Mutations in an antibody Fv designed against a DUF3558 domain-containing protein from Lentzea

The site on this Lentzea DUF3558 domain-containing protein mixes acidic and basic side chains with exposed hydrophobic groups, spread across strands, loops and helices. A binder has to cover the nonpolar surface while compensating the polar groups that it strips of water. All structures and effects on binding described here were computed, and none was measured.

Target sequence: MSHTSRMYTRLGAVALLFALTACSTPAPPPVPAPAPKLRDLATVDACTLLAEPDFATPFTKAPEPLNEPLSCRWTIEAQSVWMSIENESLEQAKLRVRDGSELTVESRKAWWGVTNDRSSVPQTSLGVVVTELAADRVLVMTAERTPPRYDIGMVARTRSVAVVQRLFS

Starting Fv: VH: QVQLKESGPGILQPSQTLSLTCSFSGFSLSSAVIVSSWIRQPSGKGLEWLAHIKFLDRILYNPSLKSRLKISKDTSNNQVFLKITSVDTADTATYYCVQNGGKYWGQGTSVTVSS VL: DIVLTQSPGSLAVSLGQRATISCRASESYYNGIKLAIHWYQQKPGQPPKLLIYRNSKRASGIPDRFSGSGSRTDFTLTINPVEADDVATYYCQQSSGSSRTFGAGTKLEIK

Co-folded model of the target and the binder:
Amino acid sequence: MSHTSRMYTRLGAVALLFALTACSTPAPPPVPAPAPKLRDLATVDACTLLAEPDFATPFTKAPEPLNEPLSCRWTIEAQSVWMSIENESLEQAKLRVRDGSELTVESRKAWWGVTNDRSSVPQTSLGVVVTELAADRVLVMTAERTPPRYDIGMVARTRSVAVVQRLFS
Amino acid sequence: QVQLKESGPGILQPSQTLSLTCSFSGFSLSSAVIVSSWIRQPSGKGLEWLAHIKFLDRILYNPSLKSRLKISKDTSNNQVFLKITSVDTADTATYYCVQNGGKYWGQGTSVTVSS
Amino acid sequence: DIVLTQSPGSLAVSLGQRATISCRASESYYNGIKLAIHWYQQKPGQPPKLLIYRNSKRASGIPDRFSGSGSRTDFTLTINPVEADDVATYYCQQSSGSSRTFGAGTKLEIK
């Protein structure tokens, strides 16, 4: 009786919980992990949100904070990538993305496409991704290259993923 | 090298529409980083921001003048425009074209609204 | 909208001394974004020239005797030491609100 009591206390924590299931409480269901939250934008330095490993190529010059708040430009040879955070809804911003399509960036609604006039000279490819951060807040990620490249939209998309991950971590 | 040049009518009469053109070279208006602005300065007085047009053609106007202002651009010709309707003597000023949030300024164009 | 109040309206400073120009904003943040304050120098007959952007960053080619500081609502342009070439009017500007407002300007003269 006593040796089974000690064995049942260890297995009885497990097997005694099952054998005395009326006396053992089931483990509570797992508490859902809290949803990721947008960082306090007042603490954000946009130029820290992308680094050279994100491009697999050294910057041609140091990241450039722009005069507009929450903005930065990164330059890699003939390519520029820049971001801004704008105070508007995704529905407002996407109306200005010509020939755009829906996209998801880190489970958030987004829109991507071309923003330049088709009459631009010199010939330049421009990829834009607009990602919803909040109801009236969007991340605008833009990549531009002269001469054009077919993959410029993917450049903007991939950088949007990285920035959103860092804005909600 | 970036160069900016404003052009305008010089002298207007009250009630006319002021039309200003900014022509620039050394970069393209199709770049999404570009913020093109108009700022004016009456003689001997301070600076007054009028309007800007930036990424995705997002436009902001000085709210006290909004009903009279129209900013637009022509990326093919690297030009930005400003119209001010119904001018009066208070619109007499030097008008500046400004790029990249204040990094580049034109020399300004003098506009006089004579009565 | 954000109102910028500059002080003093004018000041006279001896060569080699420090000049301090204040810019006070009516709000510390706009829609969750920090104020971005810029400083310009304007000499008679010339367009303004950017000195400092985003509160404390020197524009290209600006000597390190010009510095910007401040946070929340209180921002300062410091010129140390003052040189003869610094005779000008100085303006602060904000780029964080729903418009882009300027301070009224501060005239710097040499004693």
């Amino acid at each position: 009786m006593s040796h089974t009591s000690r064995m049942y206390t260890r297995l009885g924590a497990v097997a005694l919980l099952f054998a005395l299931t009326a006396c053992s409480t089931p483990a509570p269901p797992p508490v859902p992990a809290p949803a990721p939250k947008l960082r306090d934008l007042a603490t954000v330095d946009a130029c820290t949100l992308l680094a050279e490993p994100d491009f697999a190529t050294p910057f041609t010059k140091a990241p450039e904070p722009l005069n507009e708040p929450l903005s930065c430009r990164w330059t890699i040879e003939a390519q520029s990538v820049w971001m801004s955070i704008e105070n508007e809804s995704l529905e407002q911003a996407k109306l200005r993305v010509r020939d755009g399509s829906e996209l998801t960036v880190e489970s958030r609604k987004a829109w991507w496409g071309v923003t330049n006039d088709r009459s631009s000279v010199p010939q330049t490819s421009l990829g834009v991704v607009v990602t919803e951060l909040a109801a009236d807040r969007v991340l605008v990620m833009t990549a531009e290259r002269t001469p054009p490249r077919y993959d410029i939209g993917m450049v903007a998309r991939t950088r949007s993923v990285a920035v959103v991950q860092r804005l909600f971590s | 090298q970036v160069q900016l040049k404003e052009s305008g009518p010089g002298i207007l009469q009250p009630s006319q529409t002021l039309s200003l053109t900014c022509s620039f070279s050394g970069f393209s208006l199709s770049s999404a980083v570009i913020v093109s602005s108009w700022i004016r300065q009456p003689s001997g007085k301070g600076l007054e921001w009028l309007a800007h047009i930036k990424f995705l053609d997002r436009i902001l106007y000085n709210p006290s003048l909004k009903s009279r202002l129209k900013i637009s651009k022509d990326t093919s010709n690297n030009q930005v425009f400003l119209k001010i309707t119904s001018v009066d003597t208070a619109d007499t000023a030097t008008y500046y074209c400004v790029q990249n949030g204040g990094k580049y300024w034109g020399q300004g164009t003098s506009v006089t609204v004579s009565s | 909208d954000i109102v910028l109040t500059q002080s003093p309206g004018s000041l006279a400073v001896s060569l080699g001394q420090r000049a301090t120009i204040s810019c006070r904003a009516s709000e510390s943040y706009y829609n969750g974004i920090k104020l971005a304050i810029h400083w310009y120098q304007q000499k008679p007959g010339q367009p303004p020239k950017l000195l400092i952007y985003r509160n404390s960053k020197r524009a290209s080619g600006i000597p390190d005797r010009f510095s910007g500081s401040g946070s929340r609502t209180d921002f300062t342009l410091t010129i140390n030491p003052v040189e003869a070439d610094d005779v000008a009017t100085y303006y602060c500007q904000q780029s964080s609100g729903s418009s882009r407002t300027f301070g009224a300007g501060t005239k710097l003269e040499i004693k």

Binder residues carry the prefix H: (heavy chain) or L: (light chain), and unprefixed residues belong to the target. Numbering is sequential along each chain. Each variant was made from, and compared with, the best design so far, called the incumbent.

Variant 1. Mutating H:Val33 to Phe in CDR-H1 gave a design predicted to bind worse than the starting Fv, which was retained. The valine had rested against Leu66, Arg73 and Trp82, whereas the phenylalanine found no consistent partner. Although an aromatic ring suits such neighbours chemically, it was probably too bulky for the space available.

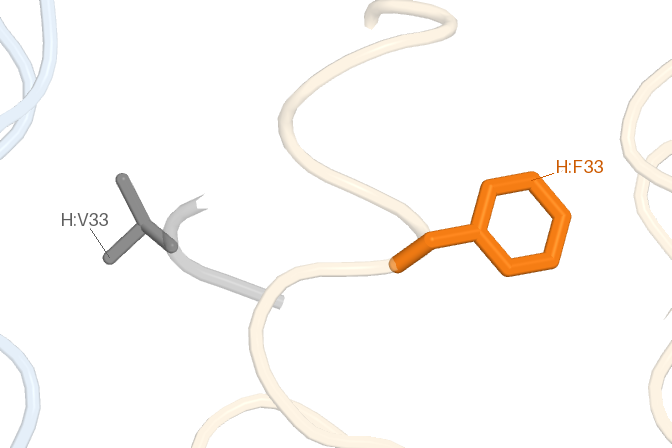
H:Val33 to Phe, with the old binder overlaid on the new pose, the old side chain gray and the new orange; target residues, blue in close-ups, are too distant to appear here. Only one of the repeated predictions is pictured each time, with dashes for its possible hydrogen bonds; the description keeps to bonds found in a majority of the models.

Variant 2. With H:Arg58 to Ser in CDR-H2, the Fv was predicted to bind far worse. The arginine had formed a salt bridge with Glu86, hydrogen-bonded to the Asn87 backbone and lain against Glu88 and Arg96. The variant could not be placed reliably on the target. Serine lacks both reach and charge, which suggests that these interactions outweighed any repulsion from Arg96.

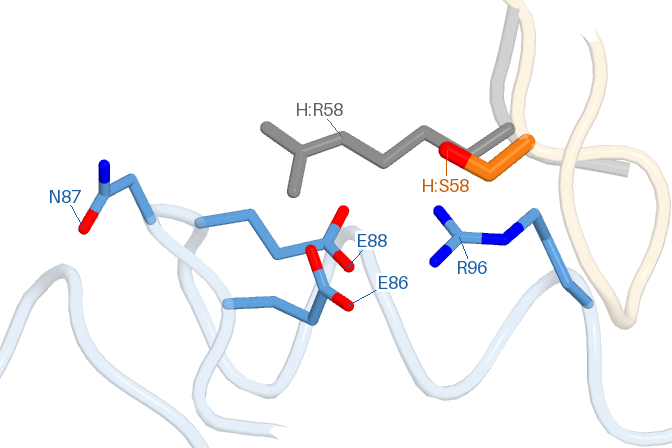
H:Arg58 to Ser, with target Glu86, Asn87, Glu88 and Arg96.

Variant 3. L:Asn31 to Gly in CDR-L1 left predicted binding about the same, and the incumbent stayed. Both residues hydrogen-bonded to Arg137 through their own backbone, which may explain why the side chain was dispensable.

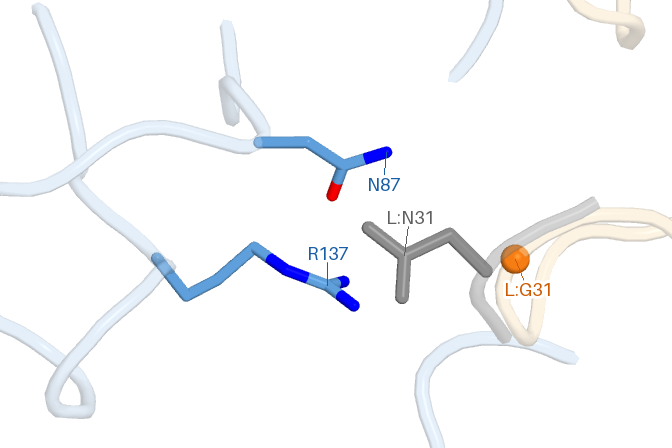
L:Asn31 to Gly, with target Asn87 and Arg137.

Variant 4. The combination of H:Gly101 to His in CDR-H3 and L:Gly32 to Leu in CDR-L1 was predicted to bind far worse. The H:Gly101 backbone had hydrogen-bonded to Asn67, while L:Gly32 only grazed Leu41 and Ala42. No dependable binding arrangement emerged for the variant. Glycine allows close approach and unusual backbone angles, so either larger residue might have disrupted its loop, but their effects could not be separated.

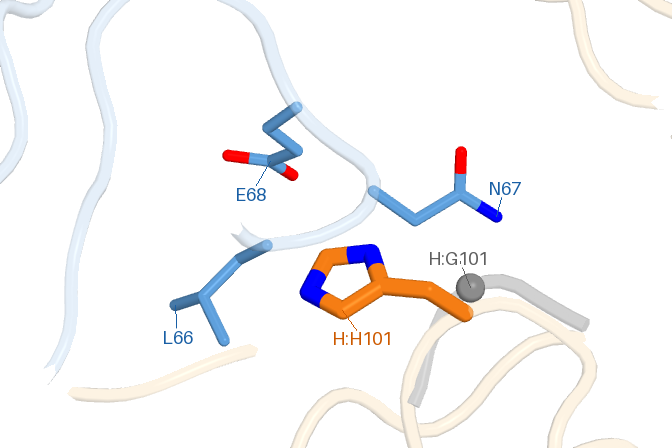
H:Gly101 to His, with target Leu66, Asn67 and Glu68.

Variant 5. The Fv carrying L:Arg54 to Met in CDR-L2 was predicted to bind better and became the incumbent. Arginine had touched Pro65 and hydrogen-bonded to the backbone of Leu66 and Glu68; methionine instead lay against Asn67 and Glu68. Elsewhere, H:Leu56 reached Val128 and L:Ala36 reached Pro69, while H:Ala32 left Thr142 and H:Phe55 left Val140. A flexible, neutral side chain may cover this target loop without the cost of desolvating a charge.

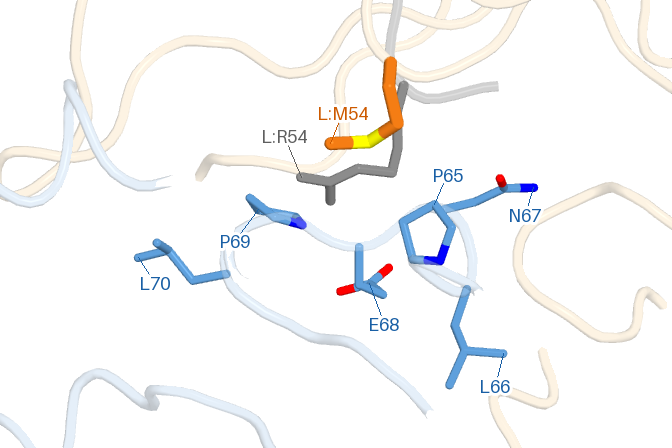
L:Arg54 to Met, with the target loop from Pro65 to Leu70.

Variant 6. After L:Asn31 to Asp, the Fv was predicted to bind about as well as the incumbent, and the mutation was not kept. Aspartate preserved the backbone hydrogen bond to Arg137 and added a salt bridge to it, while H:Arg58 settled against Glu86. The attraction of the new ion pair may have been offset by lost hydration.

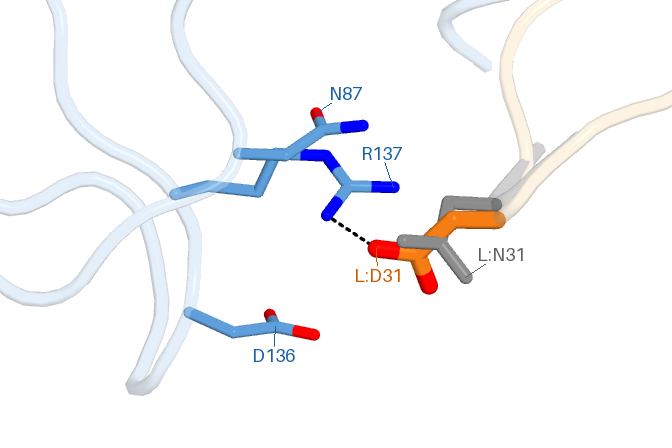
L:Asn31 to Asp, with target Asn87, Asp136 and Arg137.

Variant 7. H:Ser31 to Tyr in CDR-H1 made no appreciable difference to predicted binding and was set aside. Serine had touched and hydrogen-bonded to Glu144, whereas tyrosine leaned on Leu126. Salt bridges also appeared from H:Lys103 to Glu64 and from L:Lys57 to Asp45. The gains and losses apparently balanced.

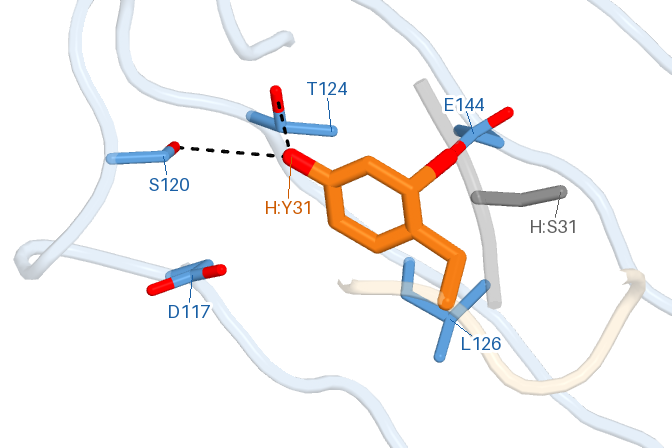
H:Ser31 to Tyr, with the old binder overlaid on the new pose near target Thr124, Leu126 and Glu144.

Variant 8. Changing H:Leu56 to Met in CDR-H2 produced an Fv predicted to bind worse. Methionine stayed against Arg96 and Val97 but lost leucine's contact with Val128 and its backbone hydrogen bond to Arg96. Contacts gained from H:Ala32 to Thr142 and from L:Lys57 to Pro65 did not compensate. Both side chains are hydrophobic, so leucine's particular shape probably mattered where the target's helix meets its strands.

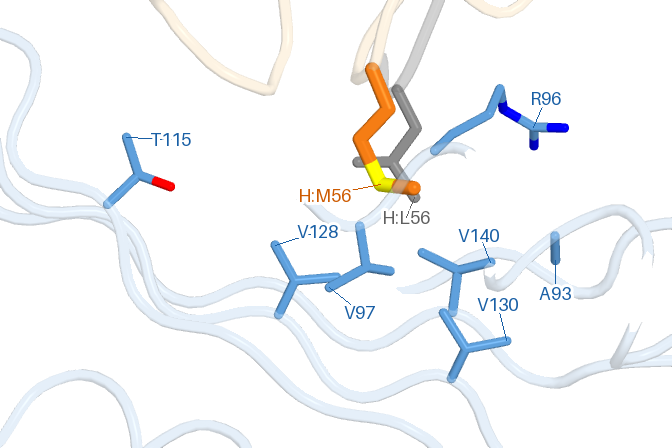
H:Leu56 to Met, with target residues including Arg96, Val97 and Val128.

Variant 9. With H:Lys54 to Arg in CDR-H2 and L:Asn31 to Asp together, the Fv was predicted to bind better, and both were carried forward. Arginine kept lysine's salt bridges with Glu68 and Glu86. Aspartate kept the backbone bond to Arg137, adding a salt bridge to it and a hydrogen bond to Asn87. H:Arg58 also engaged Asn87 more fully, and H:Lys103 paired with Glu64. Because the aspartate alone had been neutral, the gain probably came from arginine, whose broad guanidinium group can span two carboxylates, or from the combination.

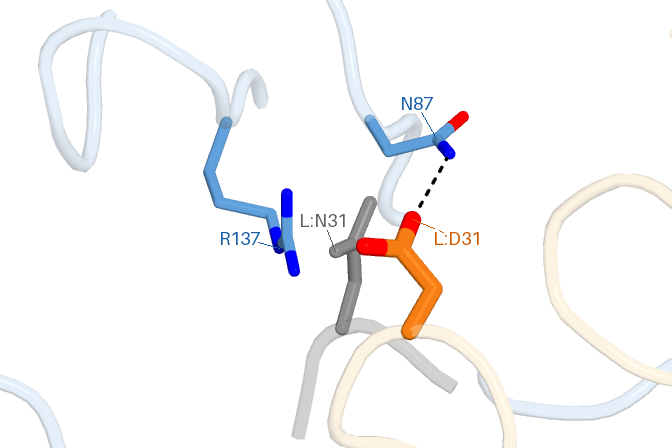
L:Asn31 to Asp, with target Asn87 and Arg137.

Variant 10. A design combining L:Leu35 to Ile in CDR-L1 with the reversion L:Met54 to Arg was predicted to bind worse. Neither L:Leu35 nor its replacement held a lasting target contact. The methionine, by then against Pro69, gave way to an arginine against Leu70. L:Ile33 gained Asn87 and Arg137, but H:Phe55 left Trp82, H:Arg58 no longer rested on Asn87, and the H:Lys103 bridge to Glu64 broke. This agreed with the preference for methionine in variant 5, although the isoleucine may have contributed.

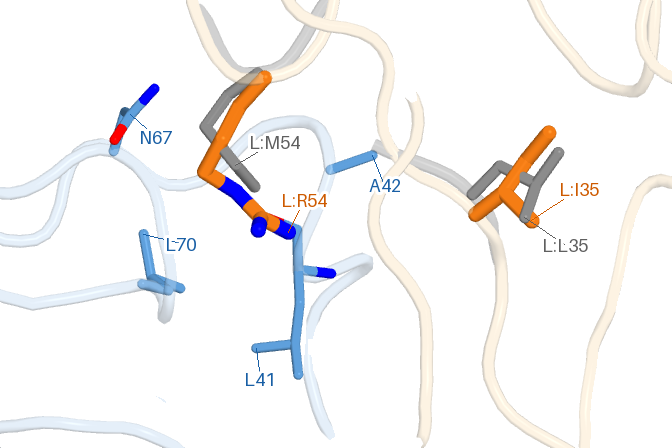
L:Met54 to Arg and L:Leu35 to Ile, with the old binder overlaid on the new pose near target Leu41, Ala42, Asn67 and Leu70.

Variant 11. Mutating H:Val33 to Pro gave a design predicted to bind far better, which became the incumbent. Valine had contacted Trp82; proline instead touched Ser120 and made a backbone hydrogen bond to Arg118. The Fv shifted on the target, bringing H:Leu29 against Ala78, Gln79 and Val121, while L:Asp31 lost its bond to Asn87. Proline is compact and restricts the backbone, so it may have favored a CDR-H1 shape that engaged more of the target.

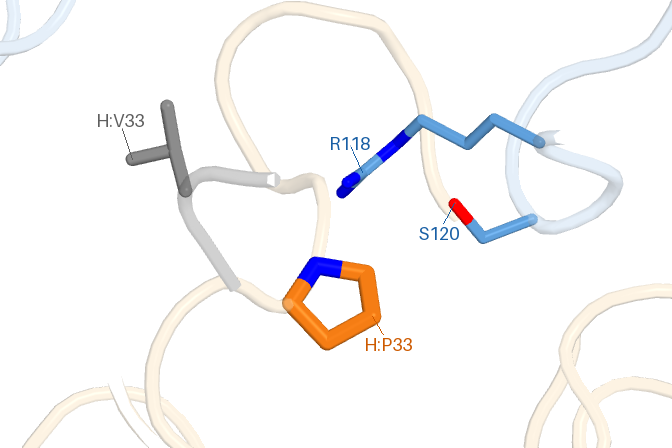
H:Val33 to Pro, with the old binder overlaid on the new pose near target Arg118 and Ser120.

Variant 12. The Fv with H:Arg54 to Gly was predicted to bind far worse. Both salt bridges, to Glu68 and Glu86, disappeared, and glycine offered no stable contact in their place. H:Phe55 also lost Glu68 and H:Leu56 lost Ala93, although L:Asp31 regained its bond to Asn87. The acidic pair appears to need a cation here, and glycine may also have loosened CDR-H2.

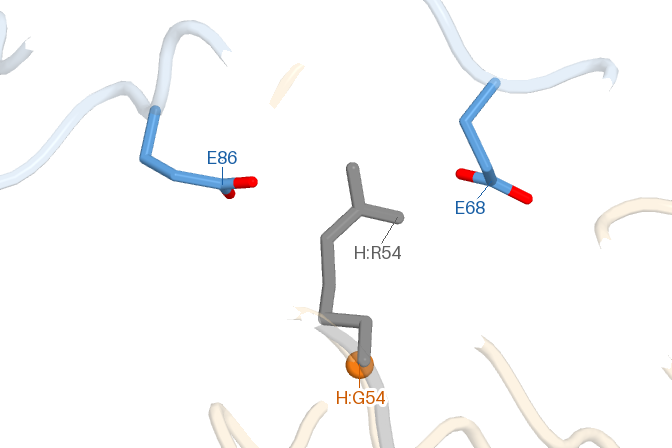
H:Arg54 to Gly, with target Glu68 and Glu86.

Variant 13. H:Ile34 to Ala in CDR-H1, together with H:Phe55 to Ala in CDR-H2, yielded an Fv predicted to bind far worse. Isoleucine had covered Leu66, Arg73 and Trp82, of which alanine reached only Leu66. Phenylalanine's contacts with Leu66, Glu68, Ser71, Trp82 and Ser84 all vanished. H:Leu29 also withdrew from Val121 and Thr146, and H:Pro33 from Ser120. The truncations probably left the hydrophobic patch around Leu66 and Trp82 poorly filled, though neither was tested alone.

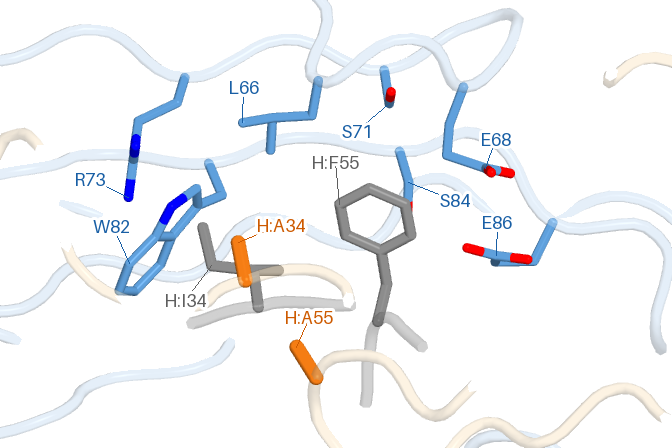
H:Phe55 to Ala and H:Ile34 to Ala, with target residues including Leu66, Arg73 and Trp82.

Variant 14. When H:Arg54 to Asn was paired with H:Asn100 to Glu in CDR-H3, the design was predicted to bind far worse. The original residues had bridged Glu68 and Glu86 and touched Leu66, respectively; the new complex was too uncertain for contacts to be assigned. Removing a cation and adding an anion near an acidic surface was plausibly unfavorable, but each mutation's share remained unknown.

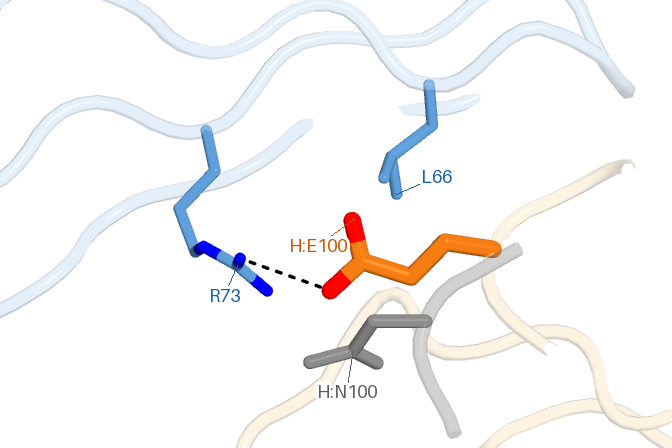
H:Asn100 to Glu, with target Leu66 and Arg73.

Variant 15. Carrying both H:Leu56 to Ile and L:Asp31 to Ser, the Fv was predicted to bind far worse. Isoleucine retained the interactions with Arg96 and Val140 and gained Val128, but lost Ala93 and Val97. Serine replaced the Arg137 salt bridge with a backbone hydrogen bond. Elsewhere, H:Thr75 bonded to Asp117 and L:Ala36 met Pro69, but H:Leu29 left Ala78, Gln79 and Val121. Isoleucine branches nearer the backbone and may have altered how the heavy chain sat, although this variant did not isolate it.

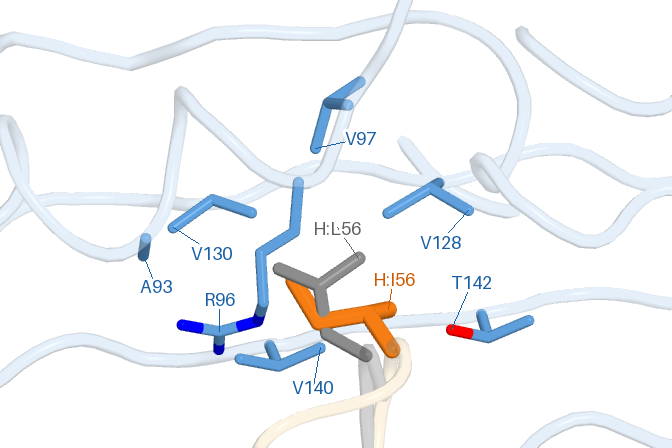
H:Leu56 to Ile, with target residues including Ala93, Arg96, Val97, Val128 and Val140.

Variant 16. H:Ser30 to Asn in CDR-H1, combined with L:Asp31 to Ser, left predicted binding essentially unchanged, and the incumbent stood. Asparagine preserved the backbone hydrogen bonds to Lys61 and Arg73 and the contact with Thr75, and also leaned on Lys61. L:Ser31 again traded the Arg137 salt bridge for a backbone bond, while H:Leu29 stopped resting on Val121 and H:Arg58 on Asn87. Unless the asparagine masked a loss, the serine was tolerated, pointing to H:Leu56 to Ile as the likelier cause in variant 15.

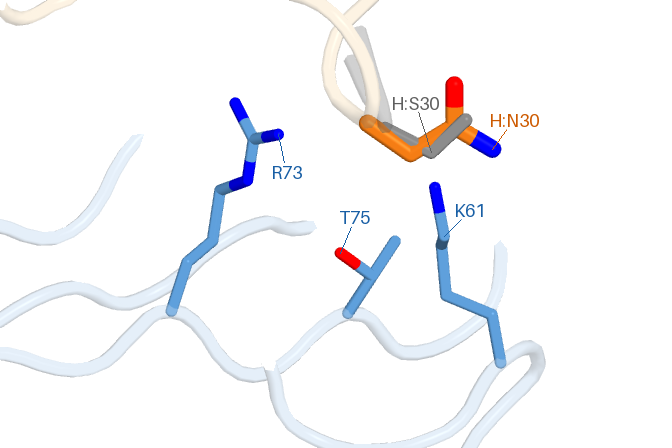
H:Ser30 to Asn, with target Lys61, Arg73 and Thr75.

The best design overall was variant 11, which carried H:Val33 to Pro, H:Lys54 to Arg, L:Asn31 to Asp and L:Arg54 to Met. It was predicted to bind far better than the starting Fv, and its interface was modelled with confidence.

Final Fv: VH: QVQLKESGPGILQPSQTLSLTCSFSGFSLSSAPIVSSWIRQPSGKGLEWLAHIRFLDRILYNPSLKSRLKISKDTSNNQVFLKITSVDTADTATYYCVQNGGKYWGQGTSVTVSS VL: DIVLTQSPGSLAVSLGQRATISCRASESYYDGIKLAIHWYQQKPGQPPKLLIYMNSKRASGIPDRFSGSGSRTDFTLTINPVEADDVATYYCQQSSGSSRTFGAGTKLEIK

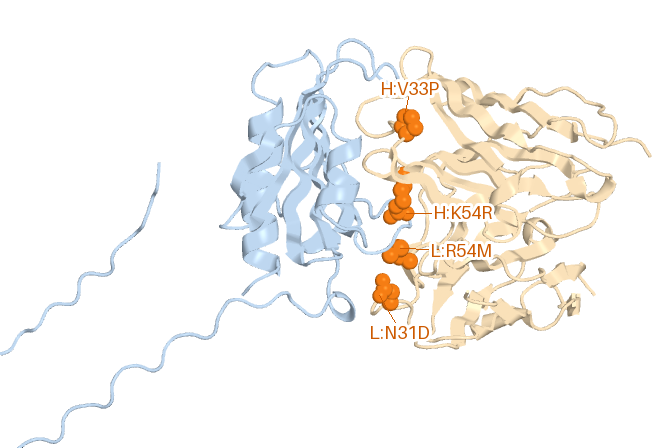
The whole final complex, with the target pale blue, the binder pale orange and the side chains that differ from the start as orange spheres.

Against this target, the predictions favor long cationic side chains, H:Arg54 and H:Arg58, facing the acidic cluster of Glu68, Glu86 and Glu88. Beside them, they favor substantial hydrophobic residues, H:Ile34 and H:Phe55 (tested only together), over Leu66 and Trp82, and H:Leu56 against Ala93, Arg96, Val97 and Val140. They also prefer a compact, rigid H:Pro33, with H:Leu29 reaching the target nearby, and a neutral L:Met54 along the loop around Asn67. L:Asp31 complements Arg137, but that position appears tolerant, and an added salt bridge did not by itself improve predicted binding. The predictions argue against shortening either CDR-H2 arginine, truncating the hydrophobic pair, placing a bulky ring at the H:Pro33 position, enlarging H:Gly101 and L:Gly32 together, or assuming that another hydrophobic residue of similar size can replace H:Leu56.